# Nanobody mutations against a WXG100 family type VII secretion target

WXG100 family type VII secretion target sequence: MGNPDIQDLNSRAASLRSLADHIESLVDPPHTQSTQTMKTWAGPNADDVRGKLKSWRTKCSTVAKTLRVEAHKASQEAKDLQHPKK

Starting nanobody: QVQLVESGGGLVQAGGSLRLSCAASGYTDSIFAMGWFRQAPGKEREGVAAMYDVIDSILYADSVKGRFTISRDKGKNTVYLQMDSLKPEDTATYYCAATTSSYDPFYFDQWGQGTQVTVSS

Structures and outcomes here are computed rather than measured, with each mutation's effect inferred from how a prediction model rates the interface.

## Phe32Tyr

Phe32Tyr, in CDR1 (numbered sequentially along the chain), outperforms the starting design in silico and becomes the baseline. The start has no reliable docked arrangement. Tyr32 now hydrogen-bonds to the backbone of target Leu26 and Asp28 and rests against Asp28 and Trp56, so the added hydroxyl may help settle a pose.

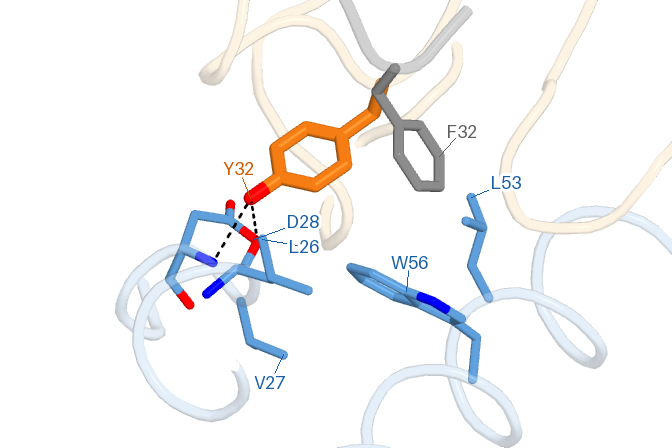
Phe32Tyr near target Leu26, Asp28 and Trp56, with the old side chain gray, the new one orange and target residues blue. Only one of the repeated predictions is pictured each time, with dashes for its possible hydrogen bonds; the text counts only contacts that most of the models share.

## Tyr103Lys, Asp104Ser, Phe106Ile

This CDR3 variant badly underperforms, so the baseline stays. In the baseline, Tyr103 lies against target Asp28, Pro29, Pro30 and Arg57, Asp104 hydrogen-bonds to the Ser34 backbone, and Phe106 sits against Trp41, Ala46, Val49 and Arg50. The variant has no dependable pose, perhaps because both aromatic rings go at once.

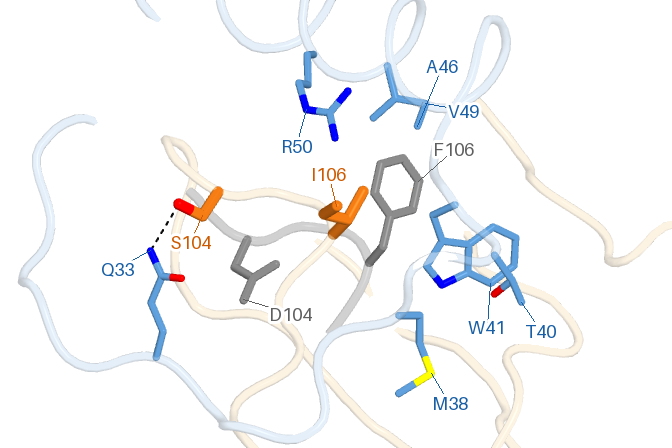
Phe106Ile and Asp104Ser with target Gln33, Trp41, Val49 and Arg50.

## Asp104Thr, Tyr107Gly, Phe108Glu

Together, these CDR3 mutations underperform by a wide margin and are dropped. Asp104 had touched target Gln33 and Ser34, and Tyr107 had leaned on Ser34 and Gln36, while Phe108 had no stable target contact. The model can no longer place the nanobody with confidence. Lost packing or a more flexible CDR3 could be responsible.

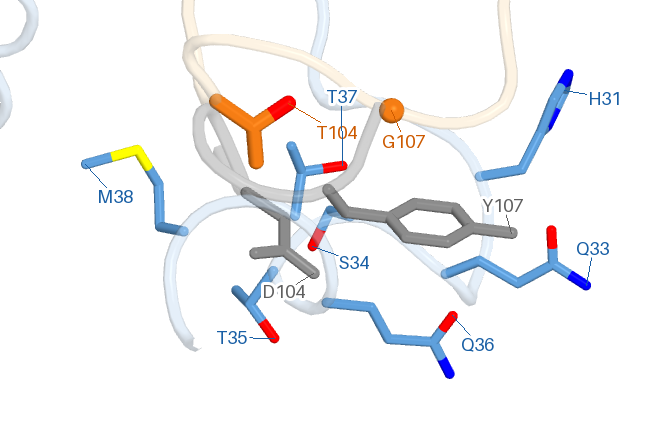
Tyr107Gly and Asp104Thr beside target Gln33, Ser34 and Gln36.

## Leu59Trp, Ser101Lys, Tyr103Glu

The variant heavily underperforms and is discarded. Leu59 in CDR2 had nestled against target Trp41, Asn45 and Val49, Ser101 only grazed Asp28 and His31, and Tyr103 covered the Asp28 to Pro30 stretch. No convincing pose remains. Tryptophan may crowd the leucine's site, and glutamate may be repelled by target Asp28, but the effects cannot be separated.

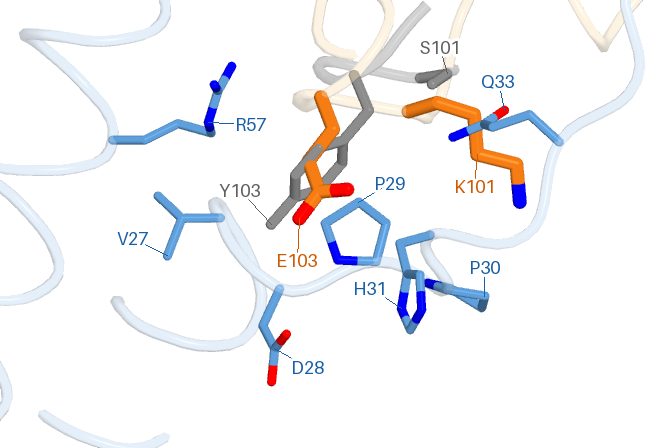
Tyr103Glu and Ser101Lys near target Asp28, Pro29, His31 and Arg57.

## Tyr32Leu, Ser102Leu, Phe106Asn

This combination outperforms the baseline in silico and replaces it. Leu32 gives up the tyrosine's hydrogen bonds and packs against target Leu26 and Trp56. Ser102 had hydrogen-bonded to Asp28 and Arg57, whereas Leu102 pairs its backbone with that of Leu26 and contacts Leu53 and Trp56. Asn106 leaves the phenylalanine's contacts with Ala46, Val49 and Arg50, touches Thr40 and Trp41, and hydrogen-bonds to the backbone of Lys39 and Trp41.

The pose also shifts. Framework residues Glu44, Arg45 and Glu46 reach target Lys39, while Tyr107 leaves Ser34 and Gln36. Matching leucines to a hydrophobic patch and an amide to loop backbone plausibly helps, though the credit belongs to the set.

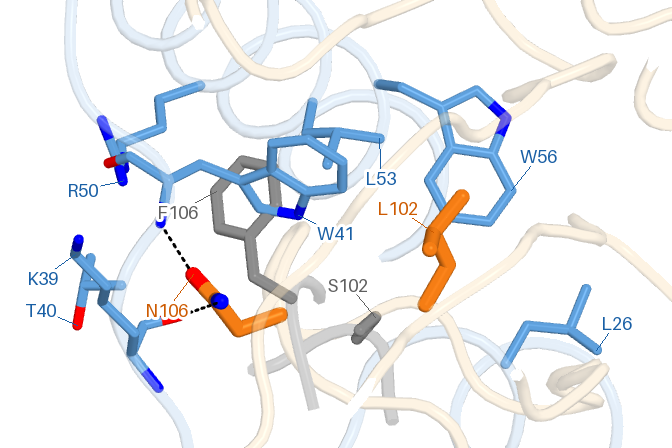
Phe106Asn and Ser102Leu with target Leu26, Lys39, Trp41, Leu53 and Trp56.

## Tyr103Phe

Tyr103Phe performs about level with the baseline and is not adopted. The tyrosine touches target Asp28 and Pro29 and makes a backbone hydrogen bond to Arg57, whereas phenylalanine lies against Pro29, Pro30 and Arg57. The hydroxyl appears dispensable. Even the accompanying loss of Leu32 and Leu102 packing on target Trp56 has no clear cost.

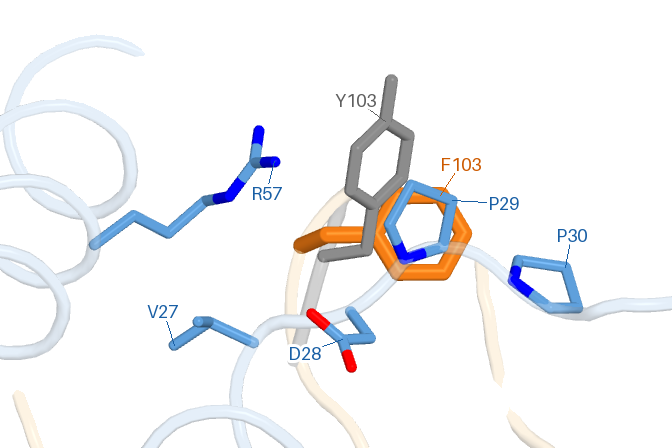
Tyr103Phe beside target Asp28, Pro29, Pro30 and Arg57.

## Leu59Val, Leu102Gly, Pro105Ile

The result is essentially a tie in silico, leaving the baseline in place. Val59 no longer reaches target Val49. Gly102 loses Leu53 and Trp56 but keeps the backbone pairing with Leu26 and adds a hydrogen bond to Arg57. Ile105 trades the proline's backbone bond to Trp41 for packing there and on Ala46, while retaining Val49 and Arg50. Gains may be offsetting losses, and position 102 evidently can do without a side chain in this setting.

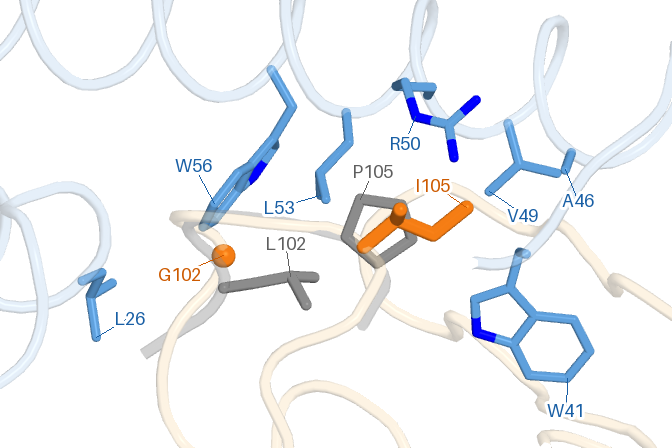
Pro105Ile and Leu102Gly with target Leu26, Trp41, Val49 and Leu53.

## Asn106Leu

Asn106Leu underperforms, so asparagine stays. Leucine is similar in size and still touches target Thr40 and Trp41, but it cannot hydrogen-bond to the Lys39 and Trp41 backbone. The binder's Tyr52 and Pro105 also lose their bonds to Trp41. This single mutation suggests that, in the present pose, the amide's polar contacts matter.

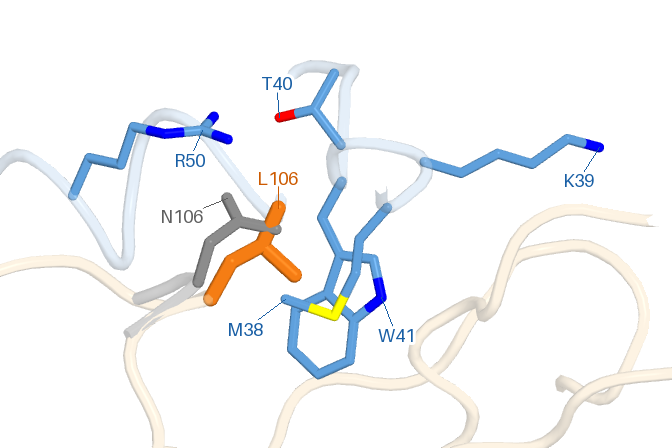
Asn106Leu next to target Lys39, Thr40 and Trp41.

## Leu102Phe

With Leu102Phe, the design underperforms in silico and the baseline holds. Phenylalanine keeps the leucine's contacts with target Leu26, Leu53 and Trp56. However, Leu32 comes off Trp56, and Ser101 loses its hydrogen bonds to the Ser25 and Asp28 backbone. Since glycine was tolerated in combination, the likelier problem is a bulky ring disturbing its neighbors.

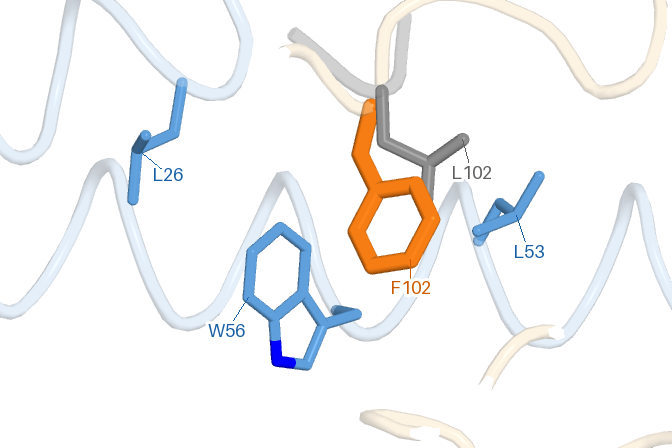
Leu102Phe with target Leu26, Leu53 and Trp56.

## Val54Arg

Val54Arg, in CDR2, underperforms sharply and is rejected. Arginine still touches target Trp56, as valine does, and the binder's Ser57 gains a hydrogen bond to Lys52. Yet framework Arg45 and Glu46 lose their hold on target Lys39. A long, positive side chain may fit poorly by a helix carrying Lys52 and Arg57, although the local contacts do not explain so large a drop.

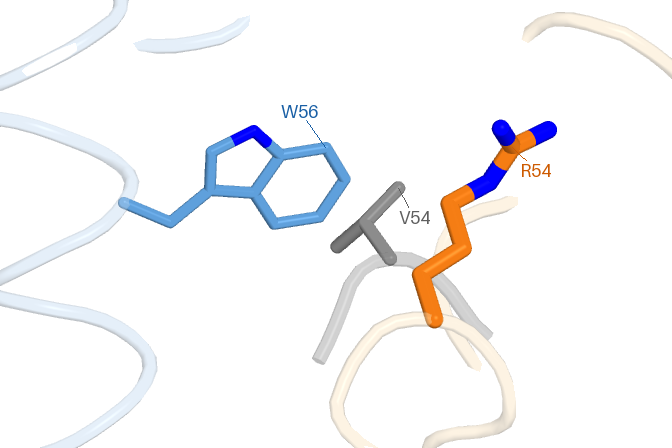
Val54Arg beside target Trp56.

## Tyr52Arg, Thr100Gly, Pro105Arg

This variant also underperforms severely, and none of it is kept. Tyr52 in CDR2 and Pro105 in CDR3 had each hydrogen-bonded to target Trp41 and packed against Val49, while Thr100 only brushed Ser25 and Leu26. Now the docking is unresolved. Arginines may be unwelcome on a hydrophobic surface bordered by target Arg50, and glycine could loosen the loop.

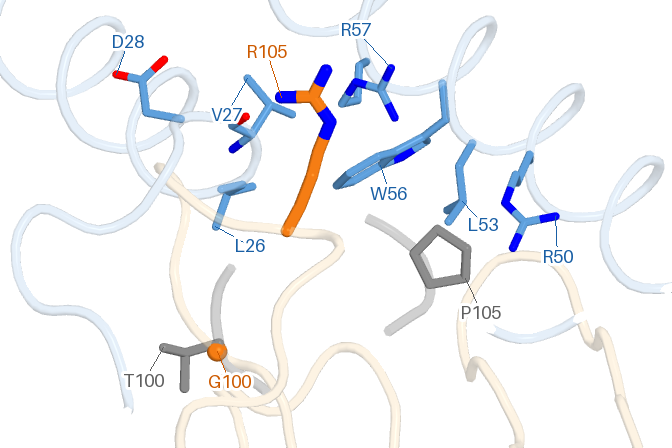
Pro105Arg and Thr100Gly laid onto the earlier design's pose, near target Leu26, Arg50 and Leu53.

## Val54Ile, Ser101Tyr, Tyr107Thr

These mutations together outperform the baseline in silico and are carried forward. Ile54 keeps the valine's contact with target Trp56. Tyr101 exchanges the serine's hydrogen bonds to the Ser25 and Asp28 backbone for packing against Leu26. Thr107 gives up the tyrosine's contact with Pro30 and finds no lasting partner.

Elsewhere, framework Phe37 meets target Trp41, Tyr103 packs against Arg57 and Asn106 reaches Met38, while Tyr52 and Pro105 lose their hydrogen bonds to Trp41. Better hydrophobic coverage is a reasonable explanation, but no mutation is isolated.

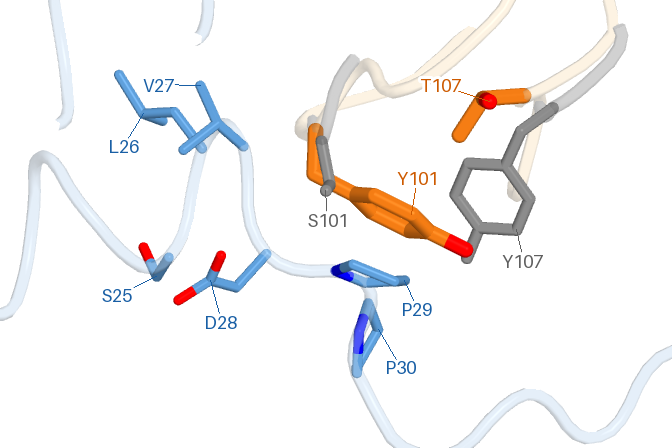
Ser101Tyr and Tyr107Thr along target Ser25 to Pro30.

## Ile54Thr, Ile55Leu, Leu59Ile

Conservative as these CDR2 mutations look, they strongly underperform and are set aside. Ile59 keeps the leucine's partners. However, Thr54 loses target Trp56, and Leu55 stays on Lys52 and Leu53 but also lets go of Trp56, as does Leu32. Uncovering that tryptophan seems the most likely cost.

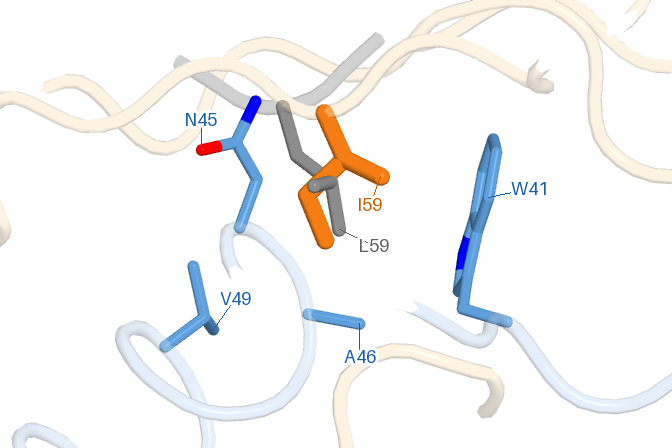
Leu59Ile with target Trp41, Asn45, Ala46 and Val49.

## Tyr101Phe

Tyr101Phe makes no appreciable difference in silico, and tyrosine is retained. Phenylalanine keeps the contact with target Leu26 and adds Pro30, while framework Arg45 gains a backbone hydrogen bond with Thr37. The packing apparently needs no hydroxyl, and the extra contacts bring no evident benefit.

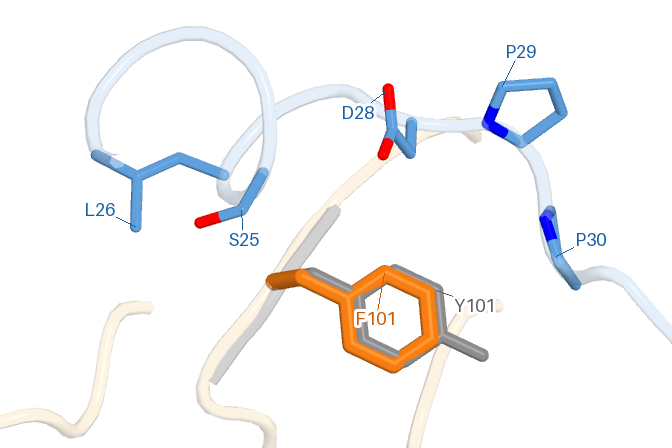
Tyr101Phe near target Leu26 and Pro30.

## Leu59Ala, Tyr101Asn, Asn106Asp

The variant underperforms by a long way and is not kept. Ala59 holds only target Trp41, losing Asn45, Ala46 and Val49. Asn101 swaps packing on Leu26 for hydrogen bonds to the Ser25 and Asp28 backbone. Asp106 abandons Met38, Lys39 and Trp41 for a hydrogen bond to Thr40 and a salt bridge with Arg50. The new polar contacts seemingly cannot repay the lost packing and amide bonds.

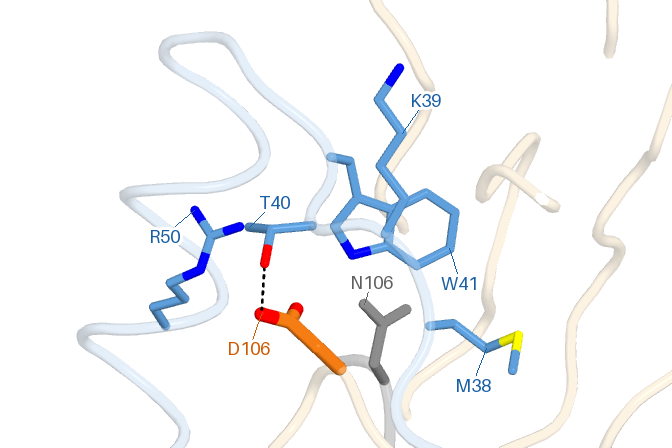
Asn106Asp with target Lys39, Thr40, Trp41 and Arg50.

## Tyr52Pro, Tyr101Lys, Tyr103Asp

Replacing these tyrosines gives a variant that greatly underperforms, so the baseline stands. Tyr52 had rested on target Val49, Tyr101 on Leu26, and Tyr103 on Pro29 and Arg57. The model finds no trustworthy complex. Losing so much aromatic surface may be enough, and proline could also distort CDR2.

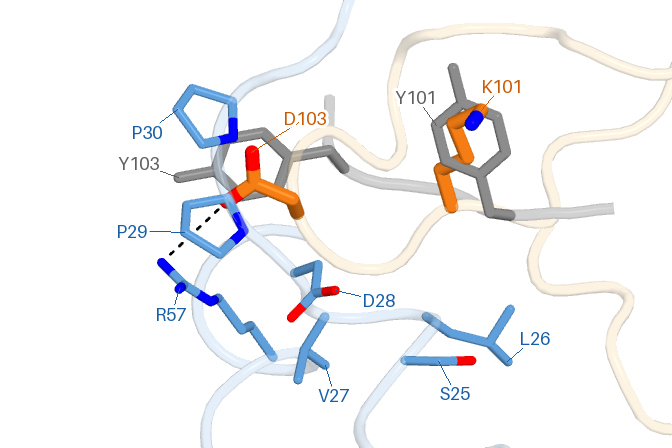
Tyr103Asp and Tyr101Lys near target Leu26, Pro29 and Arg57.

## Ala50Tyr, Ile54Ala, Thr100Ile

In silico, this set underperforms drastically and is dropped. Each position keeps its partner: Tyr50 touches target Trp41, Ala54 touches Trp56, and Ile100 skims Leu26. Elsewhere, Leu32 loses Leu26, Phe37 loses Trp41 and Tyr103 stops packing against Arg57. Tyrosine may crowd Trp41 while alanine covers less of Trp56, but the contacts single out neither.

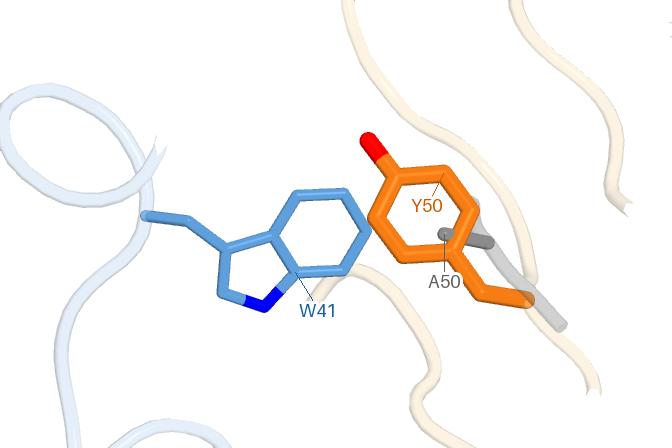
Ala50Tyr beside target Trp41.

## Tyr103Gln

Tyr103Gln roughly matches the baseline, which is retained. Glutamine gives up packing against target Pro29 and Arg57, keeps the backbone hydrogen bond to Arg57, and adds one to the Val27 backbone. An aromatic ring therefore seems optional here, perhaps because a polar contact can substitute.

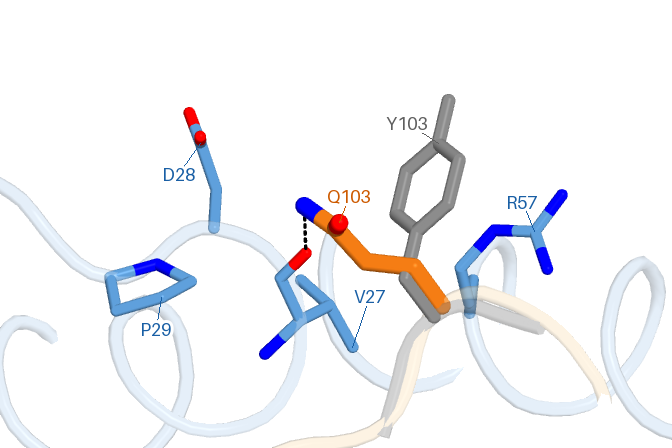
Tyr103Gln with target Val27, Pro29 and Arg57.

## What this target wants from a binder

The best design overall carries Phe32Leu, Val54Ile, Ser101Tyr, Ser102Leu, Phe106Asn and Tyr107Thr. It far outperforms the start in silico, although its predicted interface is only moderately confident.

Final nanobody: QVQLVESGGGLVQAGGSLRLSCAASGYTDSILAMGWFRQAPGKEREGVAAMYDIIDSILYADSVKGRFTISRDKGKNTVYLQMDSLKPEDTATYYCAATTYLYDPNTFDQWGQGTQVTVSS

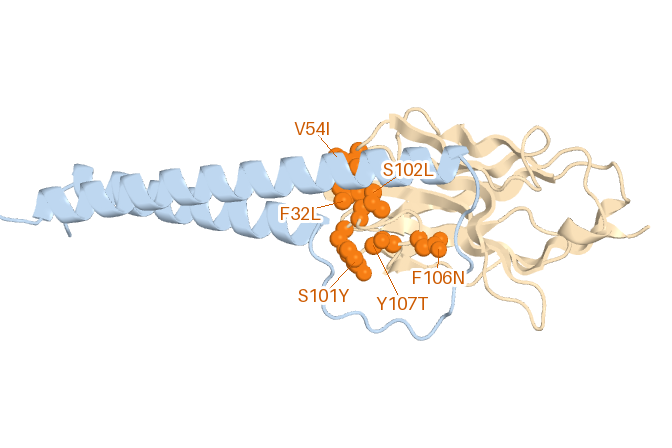
The whole final complex, with the target pale blue, the binder pale orange and side chains that differ from the start as orange spheres.

The predictions favor hydrophobic coverage of two target patches. Around Leu26, Leu53 and Trp56, the binder uses aliphatic Leu32, Ile54, Ile55 and Leu102, plus tyrosine or phenylalanine at 101. Around target Trp41 and Val49, it uses Phe37, small Ala50, Tyr52, Leu59 and Pro105. Most of these arrived or were varied in groups, so their individual shares are uncertain.

Polar contacts are favored where they meet the target's backbone. Asn106 bonds to the loop at Lys39 and Trp41, and the main chains of Leu102 and framework Arg45 pair with target Leu26 and Lys39, respectively. Framework Glu46 adds a salt bridge to Lys39. Position 103 is more forgiving, accepting tyrosine, phenylalanine or glutamine.

The clearest things to avoid are arginine at 54, phenylalanine at 102 and leucine at 106, each of which underperforms alone. More tentatively, the predictions disfavor combinations that uncover target Trp56, add bulk beside Trp41, or replace packing residues with charged ones.